# Mutating a minibinder against a DUF4262 domain-containing protein

Target sequence: MTVTEALRKIKEVLQNDDELIDYCLQRYGRRHRVYLGLDLNAPPEAADYPLIAIGYRSSYAERNLRRFVSSTVTLFVGITYEGQEEDEHGNREYTGVAELEDFATLVRNRVCQIEDLPIEVLGFEPDFPAPYPVWTGRIEISLKSVEQRR

Starting binder: YRRLRRRFRRIIRRLVRRVAGVRGNDIRIYFRIVFRLGDFLIFKYQVYFRGRWYAFTFYYSIDTDEARAVVNYQDDDGDYRWEKFDVDLDDE

Predicted complex (target, then binder):
Amino acid sequence: MTVTEALRKIKEVLQNDDELIDYCLQRYGRRHRVYLGLDLNAPPEAADYPLIAIGYRSSYAERNLRRFVSSTVTLFVGITYEGQEEDEHGNREYTGVAELEDFATLVRNRVCQIEDLPIEVLGFEPDFPAPYPVWTGRIEISLKSVEQRR
Amino acid sequence: YRRLRRRFRRIIRRLVRRVAGVRGNDIRIYFRIVFRLGDFLIFKYQVYFRGRWYAFTFYYSIDTDEARAVVNYQDDDGDYRWEKFDVDLDDE
Repeated sequence: MTVTEALRKIKEVLQNDDELIDYCLQRYGRRHRVYLGLDLNAPPEAADYPLIAIGYRSSYAERNLRRFVSSTVTLFVGITYEGQEEDEHGNREYTGVAELEDFATLVRNRVCQIEDLPIEVLGFEPDFPAPYPVWTGRIEISLKSVEQRR
Repeated sequence: YRRLRRRFRRIIRRLVRRVAGVRGNDIRIYFRIVFRLGDFLIFKYQVYFRGRWYAFTFYYSIDTDEARAVVNYQDDDGDYRWEKFDVDLDDE
């Protein structure tokens, strides 16, 4: 499977995943959007959230991994979340970071379950600080394959 | 990145006055992060001007040397605003 085919598969799986769709409809009132890259003529705006944008960097061989081709992929994820809640004791809770982490966890778990596509999640890092109510972060993944060219 | 980062700071000074609809030089600009997403660099700033915080995000295309800005803030009525601007790097 080429890197391009893998990226299209990731997009297809994420945009059609019933659990993600249901989660986003329930929590945000709309389906999430999944993009391969960004379109400069249509930068993300409020209507594009919840957002998953897939960014690809070129493949490279690791210094000590003779036969592996590693491709680093960034999943830029984002939500809008306006909730401030009081707990049962009247303390205000600001939950946007937790909402982002929950969304990112669903995305990460689904990506790891894609059949025939060995993906390693390298980490998740929220974009810090985020302006309320926009909460974004980056899931870094590695697509590991054996050299298959020619 | 440092050249683009400084250039976007200058553009912020002009844009935030336009968005706020007032003049003034007391603009506090905080660079937060730059990262790459495919063929784009994403620059994020927090900006304080005249009692309001603004989030500026620049989407910069490496291949075309073009950029767009999205500005979001909460207005005095509590409504969240999202405004998009073309950024002309050739004139700045």

None of these binders was made or tested; all structures and outcomes are computed.

## G38Q

Better, worse or a tie: what is the prediction for G38Q?

Result: Worse, so the starting design remains the current lead. The binder's G38 sits in a loop, grazing the target's G55 and Y56. The mutant has no reliable pose, but glutamine may be too bulky here, or the loop may need glycine's flexibility.

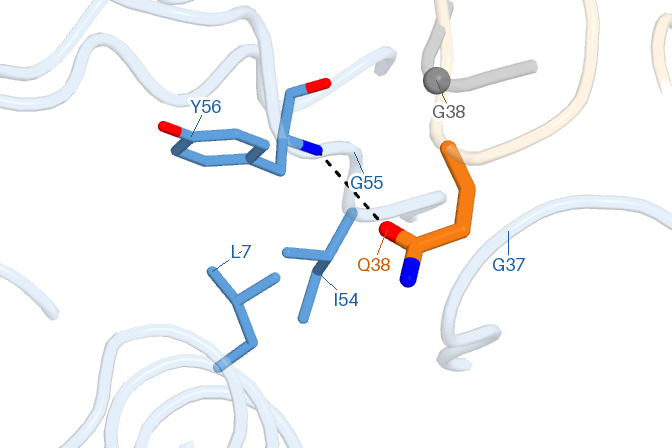
G38Q near target G37, G55 and Y56, with the old side chain gray, the new one orange and target residues blue. Here and below, any dashes link polar atoms that lie close in one sampled model; the description keeps to bonds found in a majority of the models.

## L37F + F40Y

Is L37F + F40Y predicted to be the better binder?

Result: No, it is predicted to be worse. In the lead, L37 on strand 1 rests against the target's L38, G55, T74 and F76, while F40 on strand 2 meets target L38 and L40. The mutant cannot be placed with confidence. Extra bulk or a new hydroxyl could disturb this largely nonpolar patch.

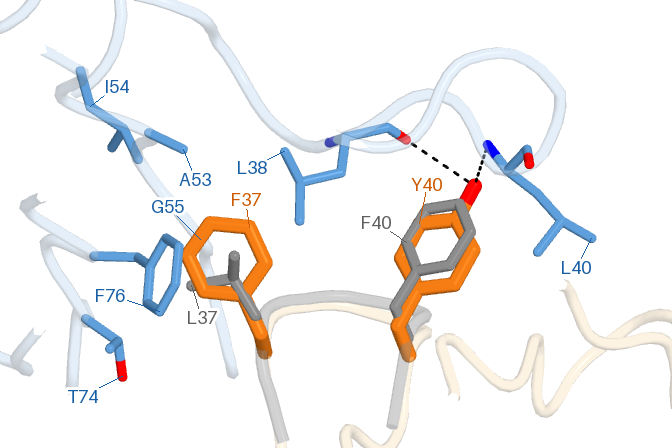
L37F + F40Y with target L38, L40, G55, T74 and F76.

## G38D + K44R + Y59R

Is G38D + K44R + Y59R tolerated without loss of affinity?

Result: No, predicted affinity falls. Besides replacing the loop glycine, this alters K44 on strand 2, which forms a salt bridge with target D127 and a hydrogen bond with T136. It also puts a charge on strand 3, where Y59 covers target L38, P43 and P44. With no dependable pose, the blame cannot be assigned.

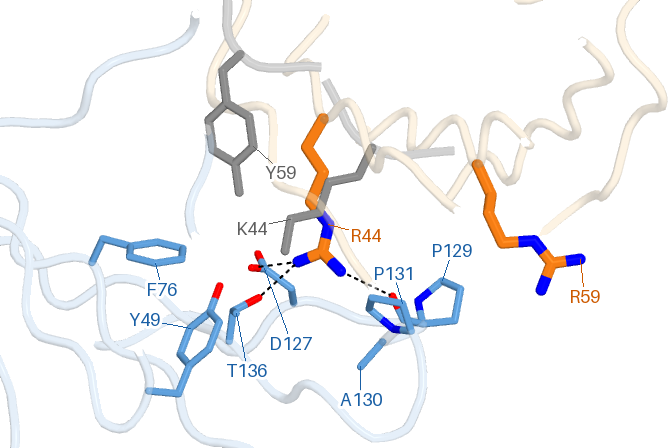
K44R and Y59R, with target residues including Y49, D127 and T136.

## A55S

Where does A55S land relative to the current lead?

Result: Below it in predicted binding. The binder's A55, on strand 3, touches target P131. The mutant's placement is uncertain, but serine's hydroxyl is plausibly a poor partner for a nonpolar proline ring.

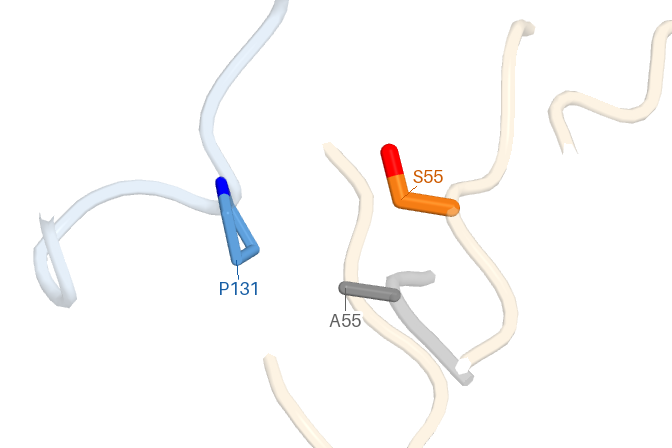
A55S beside target P131.

## R36S

Does the prediction call R36S better, worse or a tie?

Result: A tie, and it is not kept. R36 on strand 1 holds a positive charge near the target's R57. Serine removes that charge and only brushes target T74, while the binder's D39 and D63 gain salt bridges to R57. These attractive-looking changes bring no clear advantage.

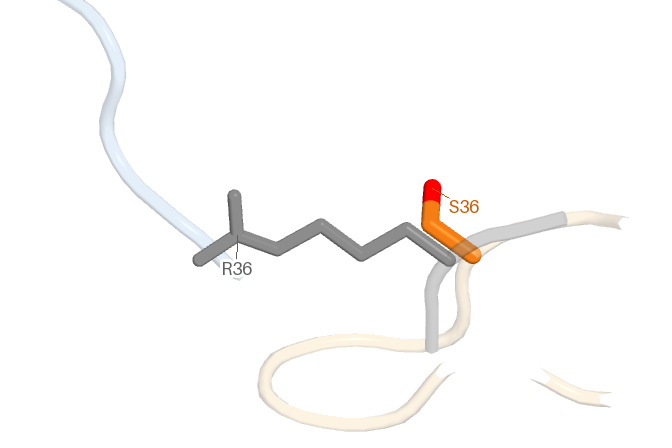
R36S, with no target residue close enough to be drawn.

## N72I

Should we expect N72I to be the better binder?

Result: Yes, it is predicted to be better and becomes the current lead. N72 on strand 4 hardly reaches the target's P131 and V134, whereas isoleucine settles against V134. Fuller contact with this nonpolar patch probably explains the gain.

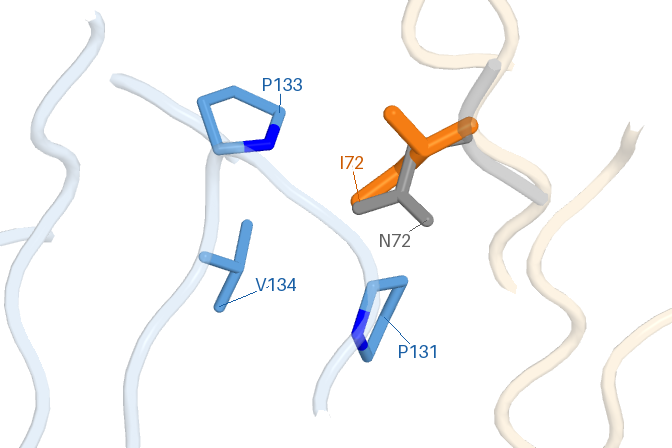
N72I with target P131, P133 and V134.

## F35L + I42L + Y80L

Can the binder take F35L + I42L + Y80L without losing affinity?

Result: No, predicted affinity drops sharply. In the lead, F35 on strand 1 contacts target F76, D127 and R138, I42 on strand 2 skims target L38, and Y80 on strand 5 lies against target Y132 and P133. No trustworthy pose emerges. Losing the broad aromatic faces is a likely cause, though no mutation is tested alone.

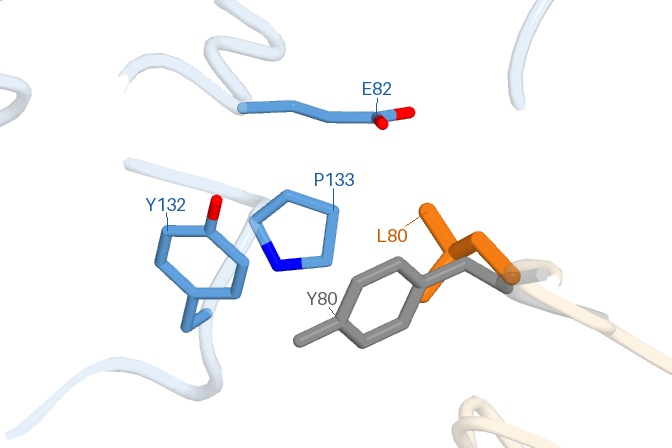
Y80L, laid onto the lead's pose, with target E82, Y132 and P133.

## I62Y

Where does I62Y fall against the current lead?

Result: Far below it in predicted binding. The binder's I62 is a loop residue in only marginal contact with target R57, which does not explain so large a loss. The mutant has no credible pose; perhaps the loop cannot accommodate a tyrosine ring.

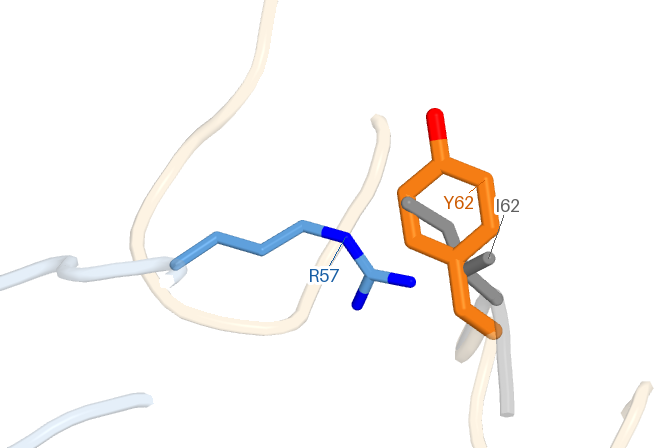
I62Y, laid onto the lead's pose, beside target R57.

## E66T

Which label fits E66T: better, worse or tie?

Result: Much worse, by prediction. E66 on strand 4 makes only glancing contact with target L40 in the lead. Threonine is shorter, branched and uncharged, but the mutant's binding mode is unresolved and the contacts leave the drop unexplained.

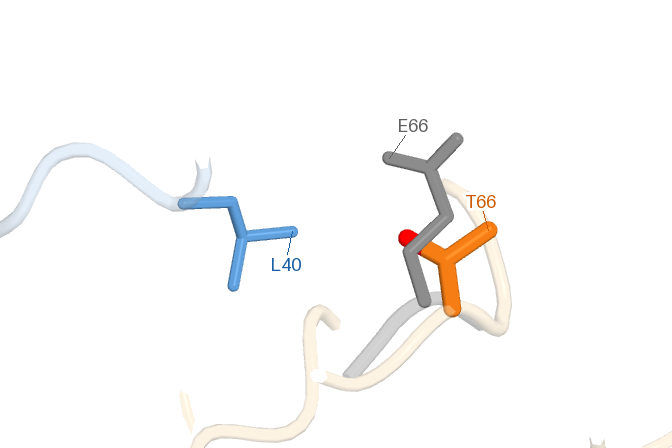
E66T beside target L40.

## I33K + R36Q

Is I33K + R36Q predicted to bind better?

Result: Yes, and both strand 1 mutations enter the lead. I33 scarcely meets target D127 and R138, and lysine there brings a like charge close to R138. Meanwhile, Q36 drops the positive charge that R36 held against target R57, keeping only a light touch. One apparent repulsion replaces another, and R36S merely tied, so the contacts do not readily explain the gain.

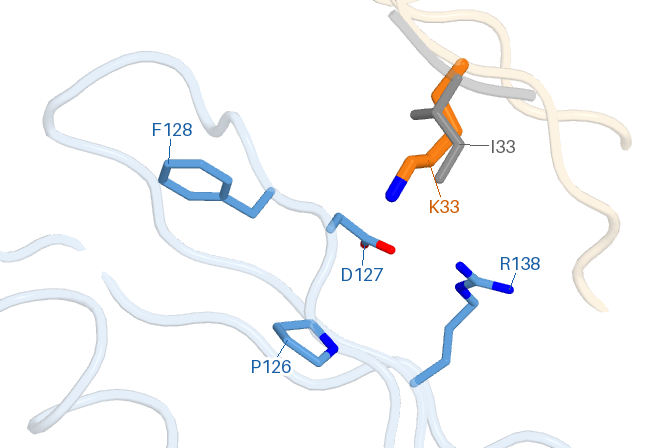
I33K with target P126, D127, F128 and R138.

## L37V + R68H

Does affinity survive L37V + R68H?

Result: No, the predicted loss is large. The lead's L37 nestles among target L38, G55, T74 and F76, while R68 on strand 4 leans on target L40 and hydrogen-bonds to its backbone. The mutant finds no convincing pose. Both replacements are shorter and may fail to reach their partners.

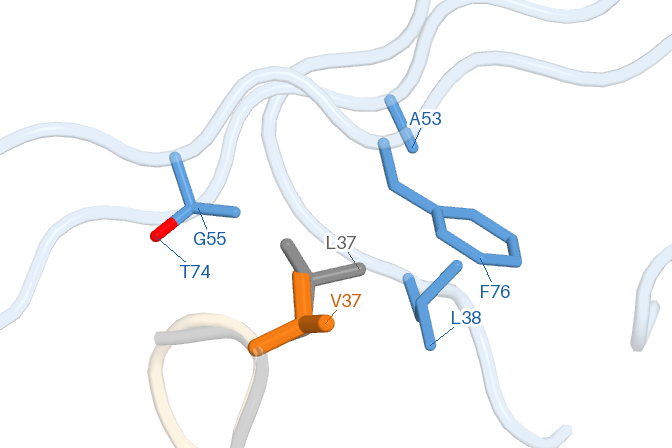
L37V, laid onto the lead's pose, with target L38, A53, G55, T74 and F76.

## K44R + I72Q

Where does K44R + I72Q stand relative to the current lead?

Result: Above it in predicted binding, so both are kept. R44 gives up lysine's salt bridge to target D127 but hydrogen-bonds to the backbone of D127 and P129, lies along A130 and P131, and retains the bond to T136. Arginine's broad, donor-rich tip seems suited to this target loop, although K44R also appeared in an earlier, losing mutant.

At binder position 72, a now faint contact with target V134 gives way to glutamine resting on P131. Reach may matter more there than hydrophobicity, but neither mutation can claim the gain alone.

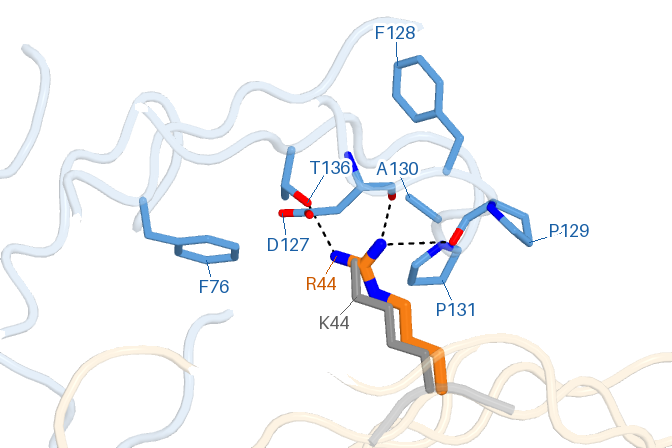
K44R with target D127, P129, A130, P131 and T136.

## A55W + Y80F

Is A55W + Y80F better, worse or tied in the prediction?

Result: Tied, so the lead is unchanged. W55 extends alanine's contact with target P131 to P129 and A130, without a net benefit in this pair. F80 keeps tyrosine's contacts with target E82, Y132 and P133, suggesting that the ring matters more than the hydroxyl.

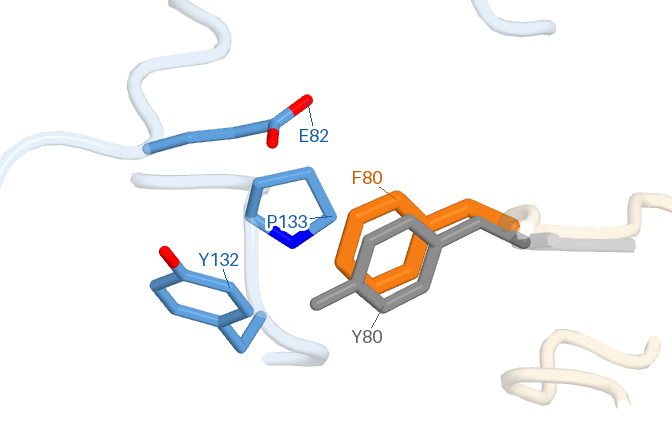
Y80F with target E82, Y132 and P133.

## A55W + R68K + V70M

Is A55W + R68K + V70M expected to be the better binder?

Result: Yes, it is predicted to be better, and all three join the lead. W55 again spans target P129, A130 and P131. On strand 4, K68 loses arginine's hydrogen bonds to target N41 and the L40 backbone, but lies against L40 and P43. M70 keeps valine's contact with target P43 and also reaches E45. Long, flexible side chains may fit this loop well, though the credit belongs to the combination.

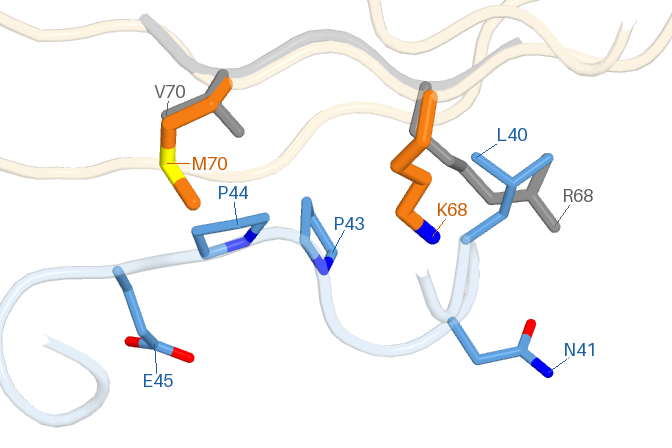
R68K + V70M with target L40, N41, P43, P44 and E45.

## R32H

Is R32H tolerated with affinity intact?

Result: Yes, predicted affinity is about the same, and the lead keeps R32. Either side chain at this strand 1 position rests on target P129, so arginine's charge seems dispensable. The binder's K33 also gains a hydrogen bond to the target's F128 backbone and sheds its like-charge contact with R138, to no clear benefit.

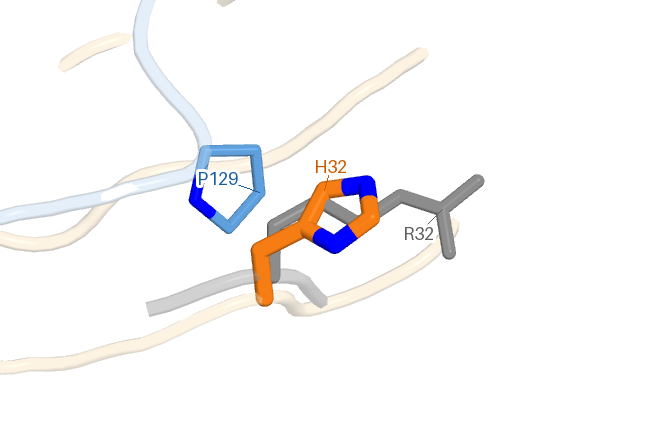
R32H beside target P129.

## What this target wants

The best design overall carries I33K + R36Q + K44R + A55W + R68K + V70M + N72Q. It is predicted to bind far better than the start, with a confidently modelled interface.

Final binder: YRRLRRRFRRIIRRLVRRVAGVRGNDIRIYFRKVFQLGDFLIFRYQVYFRGRWYWFTFYYSIDTDEAKAMVQYQDDDGDYRWEKFDVDLDDE

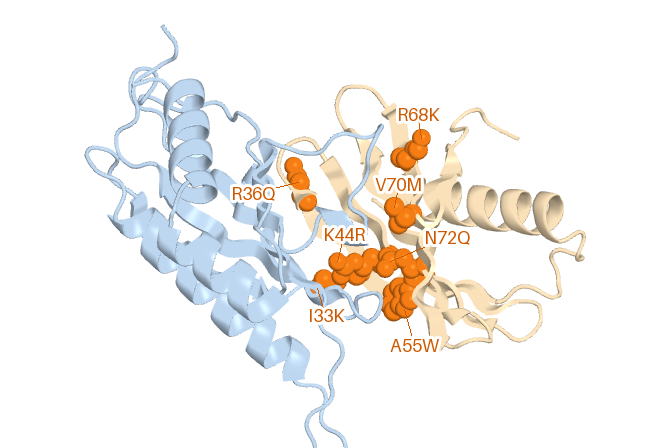
The final complex, with the target pale blue, the binder pale orange and side chains that differ from the start as orange spheres.

The predictions favor a nonpolar center, with binder F35, L37 and F40 covering the target's L38, L40 and F76. Leucine looks well sized for position 37, since mutants carrying phenylalanine or valine there both lose, albeit alongside other changes.

Along the target's D127 to P133 stretch, they favor binder R44 for backbone hydrogen bonds, W55 and Q72 for covering P131, and an aromatic ring at position 80. The target's P43 to E45 stretch is met by binder Y59, K68 and M70, plus the never-mutated W82 and K84. Binder D39 and D63 supply acidic partners for target R57.

The predictions argue against serine at binder position 55, replacing G38, or trading the F35 and Y80 rings together for leucine. Light contact is no license to mutate, either: I62Y and E66T each bring a large predicted loss.